# Antibody Fv variants against a Methylobacterium STAS/SEC14 domain-containing protein

The target is a STAS/SEC14 domain-containing protein from Methylobacterium.

Target sequence: MTLSLQPVRIRTESSDEEGRLVLAEGILVAILVRLSSDHGAEAGCWFLEVGFGRLGSPRPAPFLDLAEALTWIAAQDVPSTG

Starting Fv, numbered sequentially along each chain: VH: QVQLQESGPGLVKPSETLSLTCTVSGFSVSLSPWHWVRQAPGKGLEWLGVIYPNGKTKYNTPFTSRLTISVDTSKNQFSLKLSSVTAADTAVYYCARSDDQALDHWGQGTLVTVSS VL: EIVLTQSPDFQSVTPKEKVTITCRASQSVVNFLHWYQQKPDQSPKLLIKHGTTLESGIPSRFSGSGSGTDFTLTINSLEAEDAATYYCQQSYLYPRTFGQGTKLEIK

This is the structural model for those sequences.
Amino acid sequence: MTLSLQPVRIRTESSDEEGRLVLAEGILVAILVRLSSDHGAEAGCWFLEVGFGRLGSPRPAPFLDLAEALTWIAAQDVPSTG
Amino acid sequence: QVQLQESGPGLVKPSETLSLTCTVSGFSVSLSPWHWVRQAPGKGLEWLGVIYPNGKTKYNTPFTSRLTISVDTSKNQFSLKLSSVTAADTAVYYCARSDDQALDHWGQGTLVTVSS
Amino acid sequence: EIVLTQSPDFQSVTPKEKVTITCRASQSVVNFLHWYQQKPDQSPKLLIKHGTTLESGIPSRFSGSGSGTDFTLTINSLEAEDAATYYCQQSYLYPRTFGQGTKLEIK
């Protein structure tokens, strides 16, 4: 399974956040957001804001970086033809 | 400006513990991951490990039993302890910051020689 | 562990020539591949992040391309100050790993 990332800005109530669309062979499977400095020790971690299909629940704890997030997503056996 | 400076003894005896400190200025040590990288004389770069703002660490496989990376927020420093050193641990040791997983700031490096 | 193999190990080059250095990963690193320059007796310096993004303050003669397993660093018109060793580094899996390095010298 081939994953790719697409940078995006995500509008929130307080500010625009740095995000990534996670695509599995062109199919959107997840949206990640970077946690701001307001999150204390988790600042700079990546949170699964939206997971589609099998990724929708339960939400994992924030990932240390994008690579950790992608390896976790790949390990969930995400369907490419959902 | 973010600046990193390694400090510690330049000579360590075999079987003892190598201990280094990286002093960070211009940025809070609590806000980024911090790495140690080393380079044996005339050789390439070797990643040793990282500590994250939440205190979690990751170490390169050969070092998992000997390496400890820790942070002292009151001094804005992070440190490396490498136990049971041998001549193979002789290297220049660099501290570095990562941002978005790239090592964007490096210290000047400090040579540590392991010799009887 | 992901092995990064650079090519060539060494190159003697003429100023103003175009130089390419390749990095091949033993498995896909997506775009988590970074390039560093290390001049003699200096610490490494970040040039390119995520395969293609030029770091702020780096001359535009440097560029990066590739994704997955095959990456290229290009110096479009070599200058004398570009004599250095160049390393690729992956941040996709732990442990992080570096390529073996490519040394450029001026003819």
């Amino acid at each position: 399974m081939t994953l790719s990332l697409q940078p995006v800005r995500i509008r929130t109530e307080s500010s625009d956040e740095e995000g990534r669309l996670v695509l599995a062979e062109g199919i959107l499977v997840a949206i990640l957001v970077r946690l701001s400095s307001d999150h204390g020790a988790e600042a700079g971690c990546w949170f699964l804001e939206v997971g589609f299909g099998r990724l929708g629940s339960p939400r994992p704890a924030p990932f240390l970086d994008l690579a950790e997030a992608l390896t976790w997503i790949a390990a969930q056996d995400v369907p490419s033809t959902g | 400006q973010v600046q990193l400076q390694e400090s510690g003894p330049g000579l360590v005896k075999p079987s003892e513990t190598l201990s280094l400190t990286c002093t960070v200025s211009g940025f809070s040590v609590s806000l980024s991951p911090w790495h140690w990288v080393r380079q044996a004389p005339g050789k390439g770069l070797e990643w040793l490990g990282v500590i994250y703002p939440n205190g979690k660490t990751k170490y390169n496989t050969p070092f998992t039993s000997r390496l400890t990376i820790s942070v002292d927020t009151s001094k804005n420093q992070f440190s490396l302890k490498l136990s049971s050193v041998t001549a193979a641990d002789t290297a220049v040791y660099y501290c570095a910051r990562s941002d978005d997983q790239a090592l964007d700031h490096w210290g000047q490096g400090t040579l540590v020689t392991v010799s009887s | 562990e992901i092995v990064l193999t650079q090519s060539p190990d060494f190159q003697s080059v003429t100023p103003k020539e175009k130089v390419t250095i390749t990095c091949r990963a033993s498995q896909s690193v997506v775009n988590f591949l970074h390039w560093y320059q290390q001049k003699p007796d200096q610490s490494p310096k970040l040039l390119i992040k995520h395969g293609t993004t030029l770091e702020s303050g780096i001359p535009s003669r440097f560029s990066g391309s590739g994704s997955g397993t095959d990456f290229t660093l290009t110096i479009n018109s070599l200058e004398a100050e570009d004599a250095a060793t160049y390393y690729c580094q992956q941040s996709y899996l732990y442990p992080r790993t570096f390529g073996q390095g490519t040394k450029l010298e001026i003819k």

All structures and binding changes described here are computed predictions, not measurements.

## 1. Light-chain Asn31 to Glu

The first candidate changes light-chain Asn31, a CDR-L1 residue with no consistent target contact, to Glu. Swapped into the starting design, which is the initial reference, the mutation boosts predicted binding.

Glu31 only grazes target Leu5, while a salt bridge appears elsewhere, between heavy-chain Asp100 and target Arg34. The local contact explains little, so the benefit may be indirect. This candidate becomes the reference.

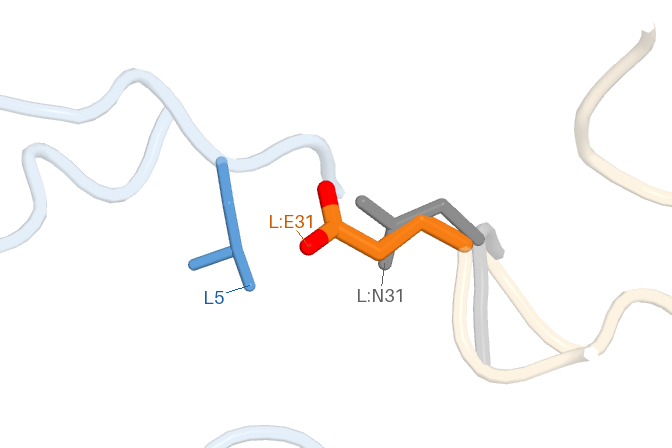
Light-chain Asn31 to Glu beside target Leu5, with the old side chain gray, the new one orange and target residues blue. These views use one predicted model apiece and draw its polar contacts as dashes; the description keeps to bonds found in a majority of the models.

## 2. Heavy-chain Asp99 to Thr, light-chain Tyr92 to Arg

Heavy-chain Asp99 in CDR-H3 forms a salt bridge with target Arg34, and light-chain Tyr92 in CDR-L3 rests against Ala67 and Thr71 of a target helix. With Thr and Arg in their respective places, predicted binding is up against the reference.

Thr99 makes no lasting contact. Arg92 hydrogen-bonds to target Thr71 and the Ala67 backbone and lies against Leu70, while heavy-chain Lys58 and light-chain Tyr94 pick up target Glu68. Arginine's long stem and polar tip plausibly suit this partly polar helix face, although the mutations are not tested separately. Both carry forward.

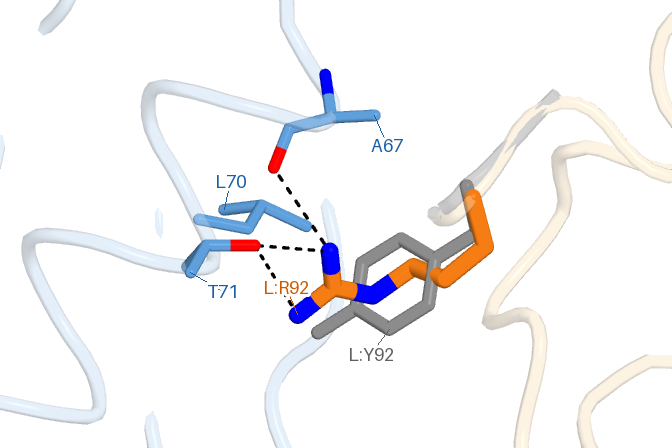
Light-chain Tyr92 to Arg, with target Ala67, Leu70 and Thr71.

## 3. Heavy-chain Gln101 to Asp

Heavy-chain Gln101 in CDR-H3 sits against target Asp65 and hydrogen-bonds to the backbone of Leu66 and Ala67, where the helix begins. With Asp here, the modelled association seems to deteriorate sharply.

The hydrogen bonds disappear, and Asp101 puts a negative charge near target Asp65. Shorter reach and charge repulsion probably both contribute. The reference keeps Gln101.

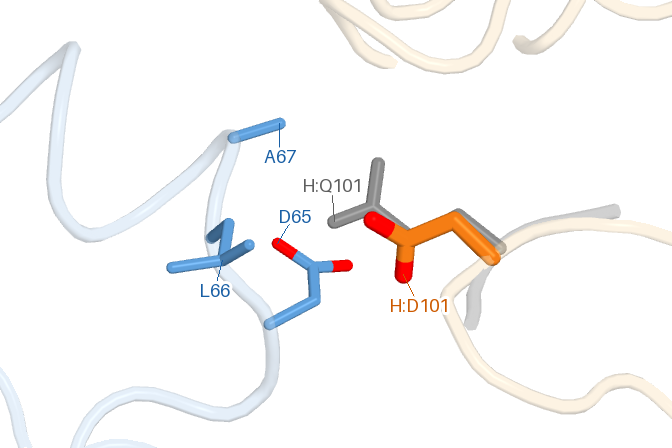
Heavy-chain Gln101 to Asp, with target Asp65, Leu66 and Ala67.

## 4. Light-chain Val30 to Ser and Ser91 to Leu

Light-chain Val30 in CDR-L1, which leans on target Leu70, becomes Ser, and light-chain Ser91 in CDR-L3, which just brushes target Ala67, becomes Leu. The variant shows much poorer predicted binding.

Ser30 only skims target Leu3 and Leu70, Leu91 adds no real contact, and heavy-chain Gln101 loses its hydrogen bonds to the helix. The cost may come from weaker nonpolar packing, from the bulkier leucine disturbing Gln101, or from both. Neither mutation is kept.

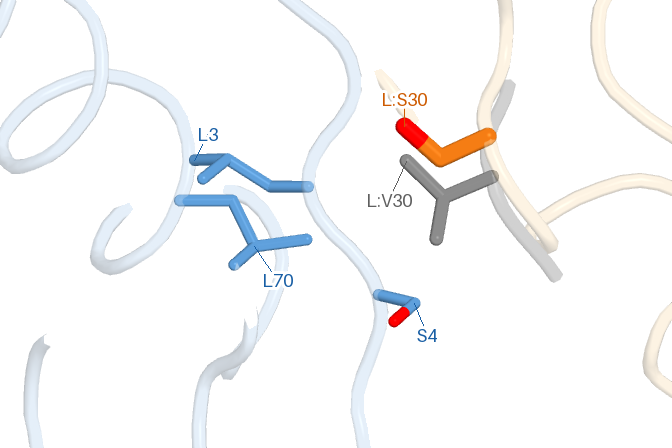
Light-chain Val30 to Ser, with target Leu3, Ser4 and Leu70.

## 5. Heavy-chain Asn54 to Ser and Gln101 to Glu

Heavy-chain Asn54 in CDR-H2, in faint contact with target Leu64, becomes Ser, and heavy-chain Gln101, bonded to the helix backbone, becomes Glu. The pair is predicted to be a strongly affinity-reducing change.

Ser54 meets target Ala41 and forms a backbone-to-backbone hydrogen bond with it. Glu101 still bonds to target Leu66 but loses Ala67 and brings its charge near Asp65, and light-chain Val30 comes off target Leu70. Since Glu matches Gln in length, charge is a likely problem. The reference stands.

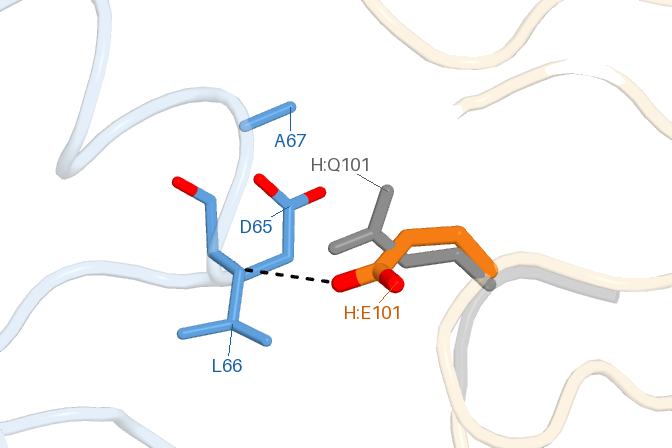
Heavy-chain Gln101 to Glu, with target Asp65, Leu66 and Ala67.

## 6. Light-chain Glu31 to Tyr and Phe32 to Met

In the reference, light-chain Glu31 lies against target Leu5, and its CDR-L1 neighbor Phe32 covers target Leu5, Leu66, Ala67 and Leu70. Swapping in Tyr31 and Met32 severely impairs predicted binding.

No reliable placement on the target emerges, so the new contacts cannot be read. A flexible methionine may cover the hydrophobic patch less well than a ring, but Tyr31 could also be responsible. Both mutations are dropped.

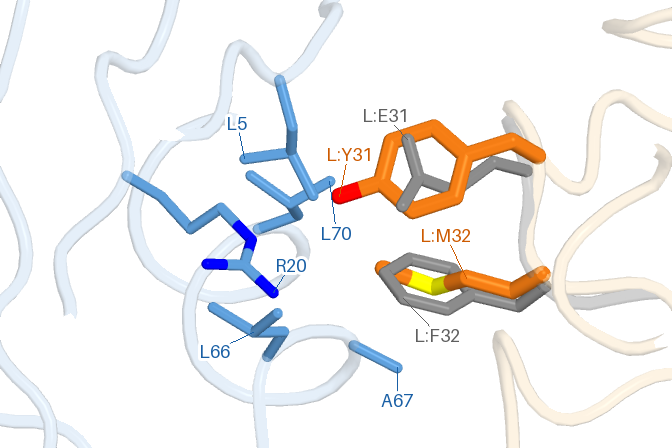
Light-chain Phe32 to Met and Glu31 to Tyr, laid onto the earlier design's pose, with target Leu5, Arg20, Leu66, Ala67 and Leu70.

## 7. Heavy-chain Lys56 to Thr and Thr99 to Asp

Heavy-chain Lys56 in CDR-H2, which hardly reaches target Leu64, becomes Thr, and heavy-chain Thr99, which has no stable partner, returns to Asp. Predicted binding is up against the reference.

Thr56 settles against target Leu64, and Asp99 regains its salt bridge with Arg34. Heavy-chain Asp100 shifts from target Arg34 to Arg20, and heavy-chain Leu31 and Pro53 meet target Ser37 and Ala41, respectively. The bridge from heavy-chain Lys58 to target Glu68 is lost. Closer CDR-H2 packing and the new charge pairing may each help. This candidate becomes the reference.

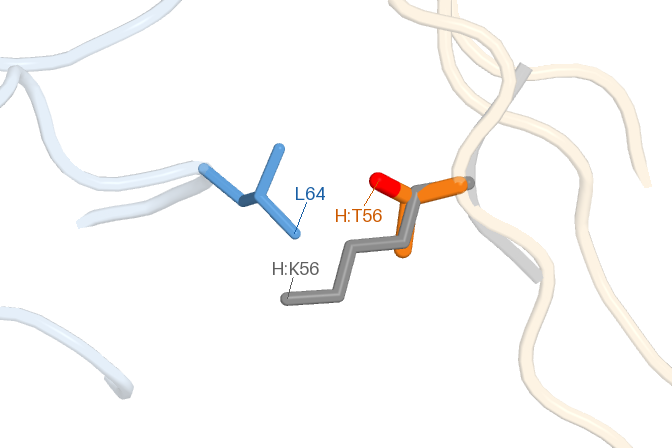
Heavy-chain Lys56 to Thr, with target Leu64.

## 8. Heavy-chain Gln101 to Glu, light-chain Arg92 to Tyr

Both old residues hydrogen-bond to the target helix: heavy-chain Gln101 at Leu66 and Ala67, and light-chain Arg92 at Ala67 and Thr71. With Glu101 and Tyr92, the computed association seems to deteriorate greatly.

Glu101 again keeps only the Leu66 bond and sits close to the like-charged target Asp65. Tyr92 contacts target Leu70 but makes none of arginine's hydrogen bonds. Weaker polar anchoring along the helix probably accounts for the drop, and the reference is unchanged.

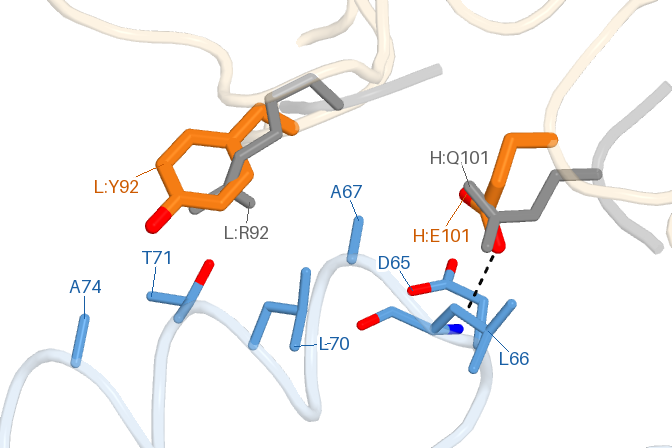
Heavy-chain Gln101 to Glu and light-chain Arg92 to Tyr, with target Asp65, Leu66, Ala67, Leu70, Thr71 and Ala74.

## 9. Heavy-chain Asp100 to Ile

Heavy-chain Asp100 in CDR-H3 forms a salt bridge with target Arg20 but also lies near the negatively charged Glu18. The Ile variant shows essentially unchanged predicted binding.

Ile100 rests against target Arg34 and Trp46, and light-chain Tyr94 gains a hydrogen bond to target Asp65. New packing and relief from repulsion may offset the lost salt bridge. The reference retains Asp100.

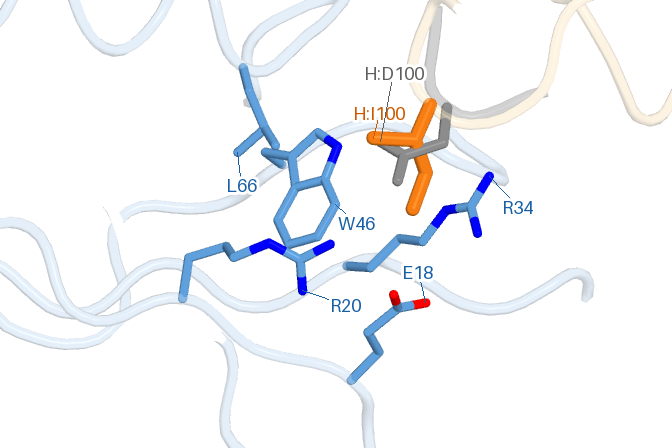
Heavy-chain Asp100 to Ile, with target Glu18, Arg20, Arg34, Trp46 and Leu66.

## 10. Heavy-chain Asn54 to Ser and Gln101 to Asp

Heavy-chain Asn54, now grazing target Ala41 and Leu64, becomes Ser, and heavy-chain Gln101, bonded to the start of the helix, becomes Asp. Together they are predicted to reduce affinity by a large margin.

Ser54 keeps the same marginal contacts, while Asp101 loses the backbone hydrogen bonds and faces target Asp65. The resemblance to candidate 3 suggests that Asp101 is enough to explain the loss. Neither mutation carries forward.

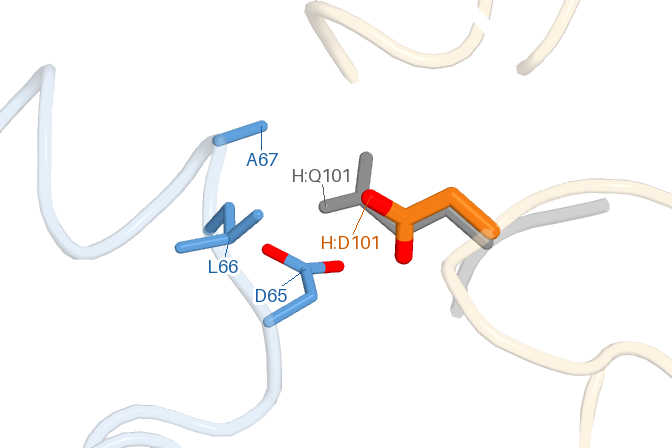
Heavy-chain Gln101 to Asp, beside target Asp65, Leu66 and Ala67.

## 11. Heavy-chain Tyr52 to Leu and Lys58 to Met

In CDR-H2, heavy-chain Tyr52 presses against target Leu64, and heavy-chain Lys58 lightly contacts target Leu64 and Glu68. Swapped into the reference, Leu52 and Met58 greatly impair predicted binding.

The modelled complex is too uncertain for its contacts to explain the result. Losing the aromatic surface against Leu64 is one possible cause, and losing a positive charge near Glu68 is another. The reference stays.

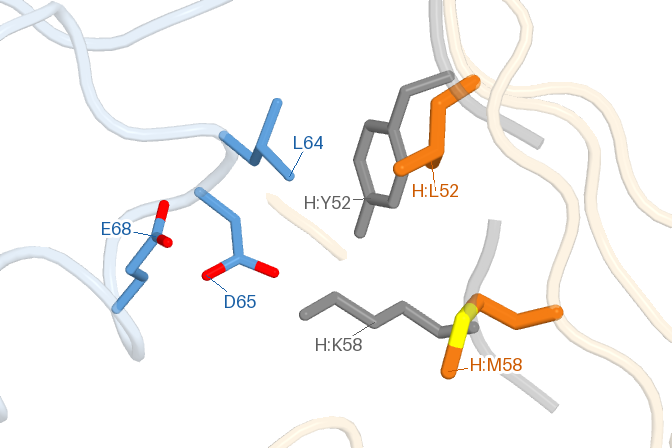
Heavy-chain Tyr52 to Leu and Lys58 to Met, with target Leu64, Asp65 and Glu68.

## 12. Heavy-chain Tyr52 to Met, light-chain Glu31 to Lys

This candidate replaces heavy-chain Tyr52, on target Leu64, with Met, and light-chain Glu31, on target Leu5, with Lys. Predicted binding is far down against the reference.

Again there is no dependable bound arrangement to inspect. Removal of the Tyr52 ring is shared with candidate 11, but the charge reversal in CDR-L1 may matter too. Neither mutation is kept.

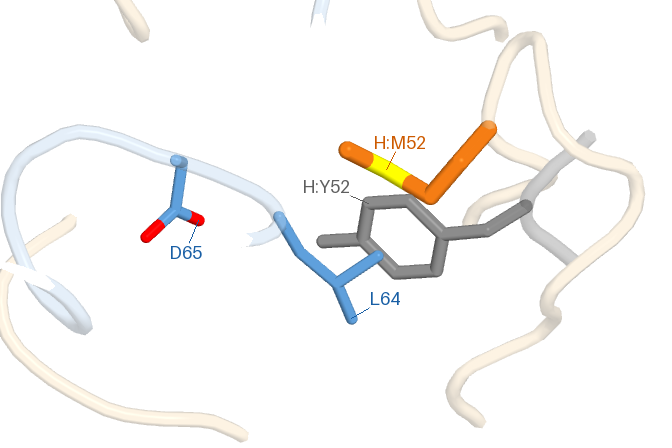
Heavy-chain Tyr52 to Met, with target Leu64 and Asp65.

## 13. Heavy-chain Tyr52 to Val and Lys58 to Arg

Heavy-chain Tyr52, against target Leu64, becomes Val, and heavy-chain Lys58, at the fringe of target Leu64 and Glu68, becomes Arg. With these mutations, the modelled association seems to deteriorate severely.

Val52 still reaches Leu64, but Arg58 finds no consistent partner. Heavy-chain Pro53 leaves target Ala41, and light-chain Tyr94 loses its hydrogen bond to target Glu68. The tyrosine ring may seat CDR-H2 in a way that Leu, Met and Val cannot, although it is never replaced alone. The candidate is set aside.

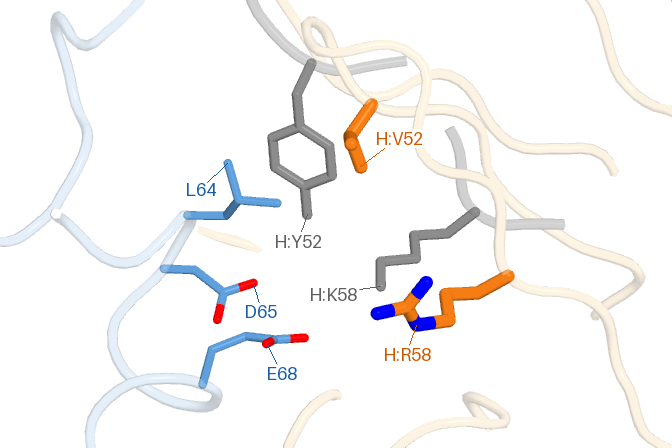
Heavy-chain Tyr52 to Val and Lys58 to Arg, with target Leu64, Asp65 and Glu68.

## 14. Heavy-chain Gln101 to Asn, light-chain Phe32 to Met

Heavy-chain Gln101, bonded to the helix backbone, becomes Asn, and light-chain Phe32, spanning target Leu5, Leu66, Ala67 and Leu70, becomes Met. The variant shows poorer predicted binding.

Asn101 stays against target Asp65 but appears too short for the hydrogen bonds. Met32 retains only Leu66 and Ala67. The loss is milder than with an acid at position 101, perhaps because Asn is neutral, or because heavy-chain Lys58 gains target Glu68 and light-chain Val30 gains target Leu3 and Ser4. The reference is retained.

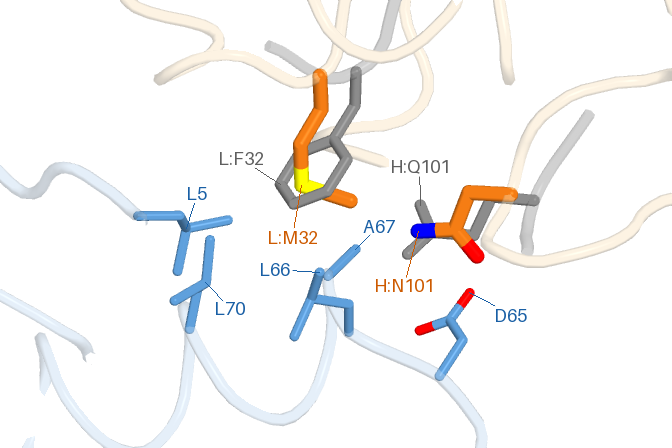
Light-chain Phe32 to Met and heavy-chain Gln101 to Asn, with target Leu5, Asp65, Leu66, Ala67 and Leu70.

## 15. Heavy-chain Asn54 to Phe

Heavy-chain Asn54 makes only glancing contact with target Ala41 and Leu64. Replacing it with Phe is predicted to be an affinity-reducing change.

Phe54 lies against target Ala41 and Glu42, but heavy-chain Leu31, Thr56 and Asp100 lose their respective contacts with target Ser37, Leu64 and Arg20. The large ring probably gains local packing by shifting the rest of the heavy-chain interface. Asn54 stays.

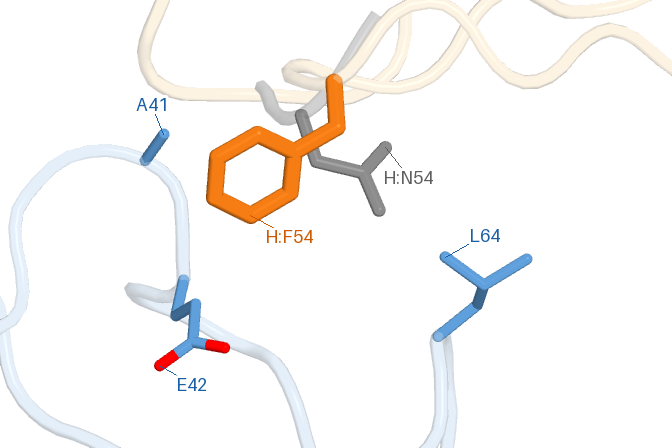
Heavy-chain Asn54 to Phe, with target Ala41, Glu42 and Leu64.

## 16. Light-chain Val30 to Gly

Light-chain Val30 supplies a nonpolar contact with target Leu70. Swapped into the reference, Gly impairs predicted binding.

Gly30 has no lasting contact, and neighboring light-chain Glu31 comes away from target Leu5. Light-chain Tyr94 trades its hydrogen bond from target Glu68 to Asp65. Valine likely both covers Leu70 and steadies CDR-L1, a reading that also fits Ser30 in candidate 4. The reference keeps Val30.

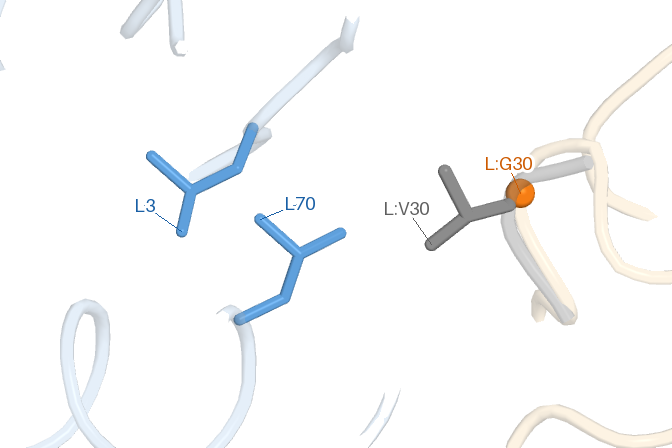
Light-chain Val30 to Gly, with target Leu3 and Leu70.

## 17. Heavy-chain Leu31 to Arg, light-chain Arg92 to Tyr

Heavy-chain Leu31 in CDR-H1, resting on target Ser37, becomes Arg, and light-chain Arg92, bonded to target Thr71 and the Ala67 backbone, becomes Tyr. Predicted binding is sharply down against the reference.

Arg31 finds no stable partner, Tyr92 touches Ala67 and Thr71 without hydrogen bonding, and heavy-chain Asp100 loses target Arg20. Candidates 2 and 8 likewise suggest a preference for Arg over Tyr at position 92, though every comparison includes another mutation. Neither mutation is adopted.

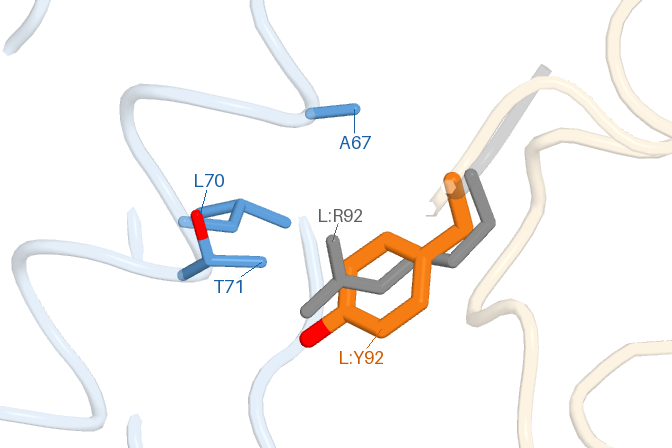
Light-chain Arg92 to Tyr, with target Ala67, Leu70 and Thr71.

## The final design and what the predictions favor

Candidate 7 ranks highest in the series, with far better predicted binding than the start and a confidently modelled interface. It differs from the start by heavy-chain Lys56 to Thr, light-chain Asn31 to Glu and light-chain Tyr92 to Arg.

Final Fv: VH: QVQLQESGPGLVKPSETLSLTCTVSGFSVSLSPWHWVRQAPGKGLEWLGVIYPNGTTKYNTPFTSRLTISVDTSKNQFSLKLSSVTAADTAVYYCARSDDQALDHWGQGTLVTVSS VL: EIVLTQSPDFQSVTPKEKVTITCRASQSVVEFLHWYQQKPDQSPKLLIKHGTTLESGIPSRFSGSGSGTDFTLTINSLEAEDAATYYCQQSRLYPRTFGQGTKLEIK

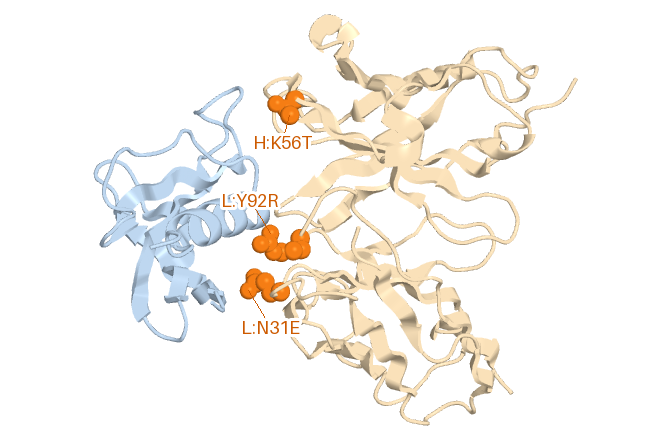
The whole final complex, with the target pale blue, the binder pale orange and side chains that differ from the start as orange spheres.

The predictions favor a binder anchored on target Asp65 and the helix that follows it. The clearest preference is for heavy-chain Gln101, a neutral amide long enough to reach the helix backbone, while light-chain Arg96 pairs with the charge of Asp65. Along the helix, light-chain Arg92 offers a long hydrogen-bond donor to target Ala67 and Thr71, and light-chain Tyr94 bonds to target Glu68. The nonpolar patch around target Leu5 and Leu70 appears to suit the branched Val30 and aromatic Phe32 of the light chain, with Glu preferred to Asn between them.

On the heavy chain, the favored arrangement sets aromatic Tyr52 and compact Thr56 against target Leu64, Leu31 and Pro53 against target Ser37 and Ala41, and acidic Asp99 opposite target Arg34. Support for Tyr52, Thr56, Leu31 and Asp99 comes from paired mutations, and Pro53 is untested. Heavy-chain position 100 accepts either Asp or Ile.

Above all, the predictions argue against an acid at heavy-chain position 101. They also disfavor a bulky ring at heavy-chain position 54, removal of the nonpolar side chain at light-chain position 30 and, less certainly, loss of the rings of heavy-chain Tyr52 and light-chain Phe32.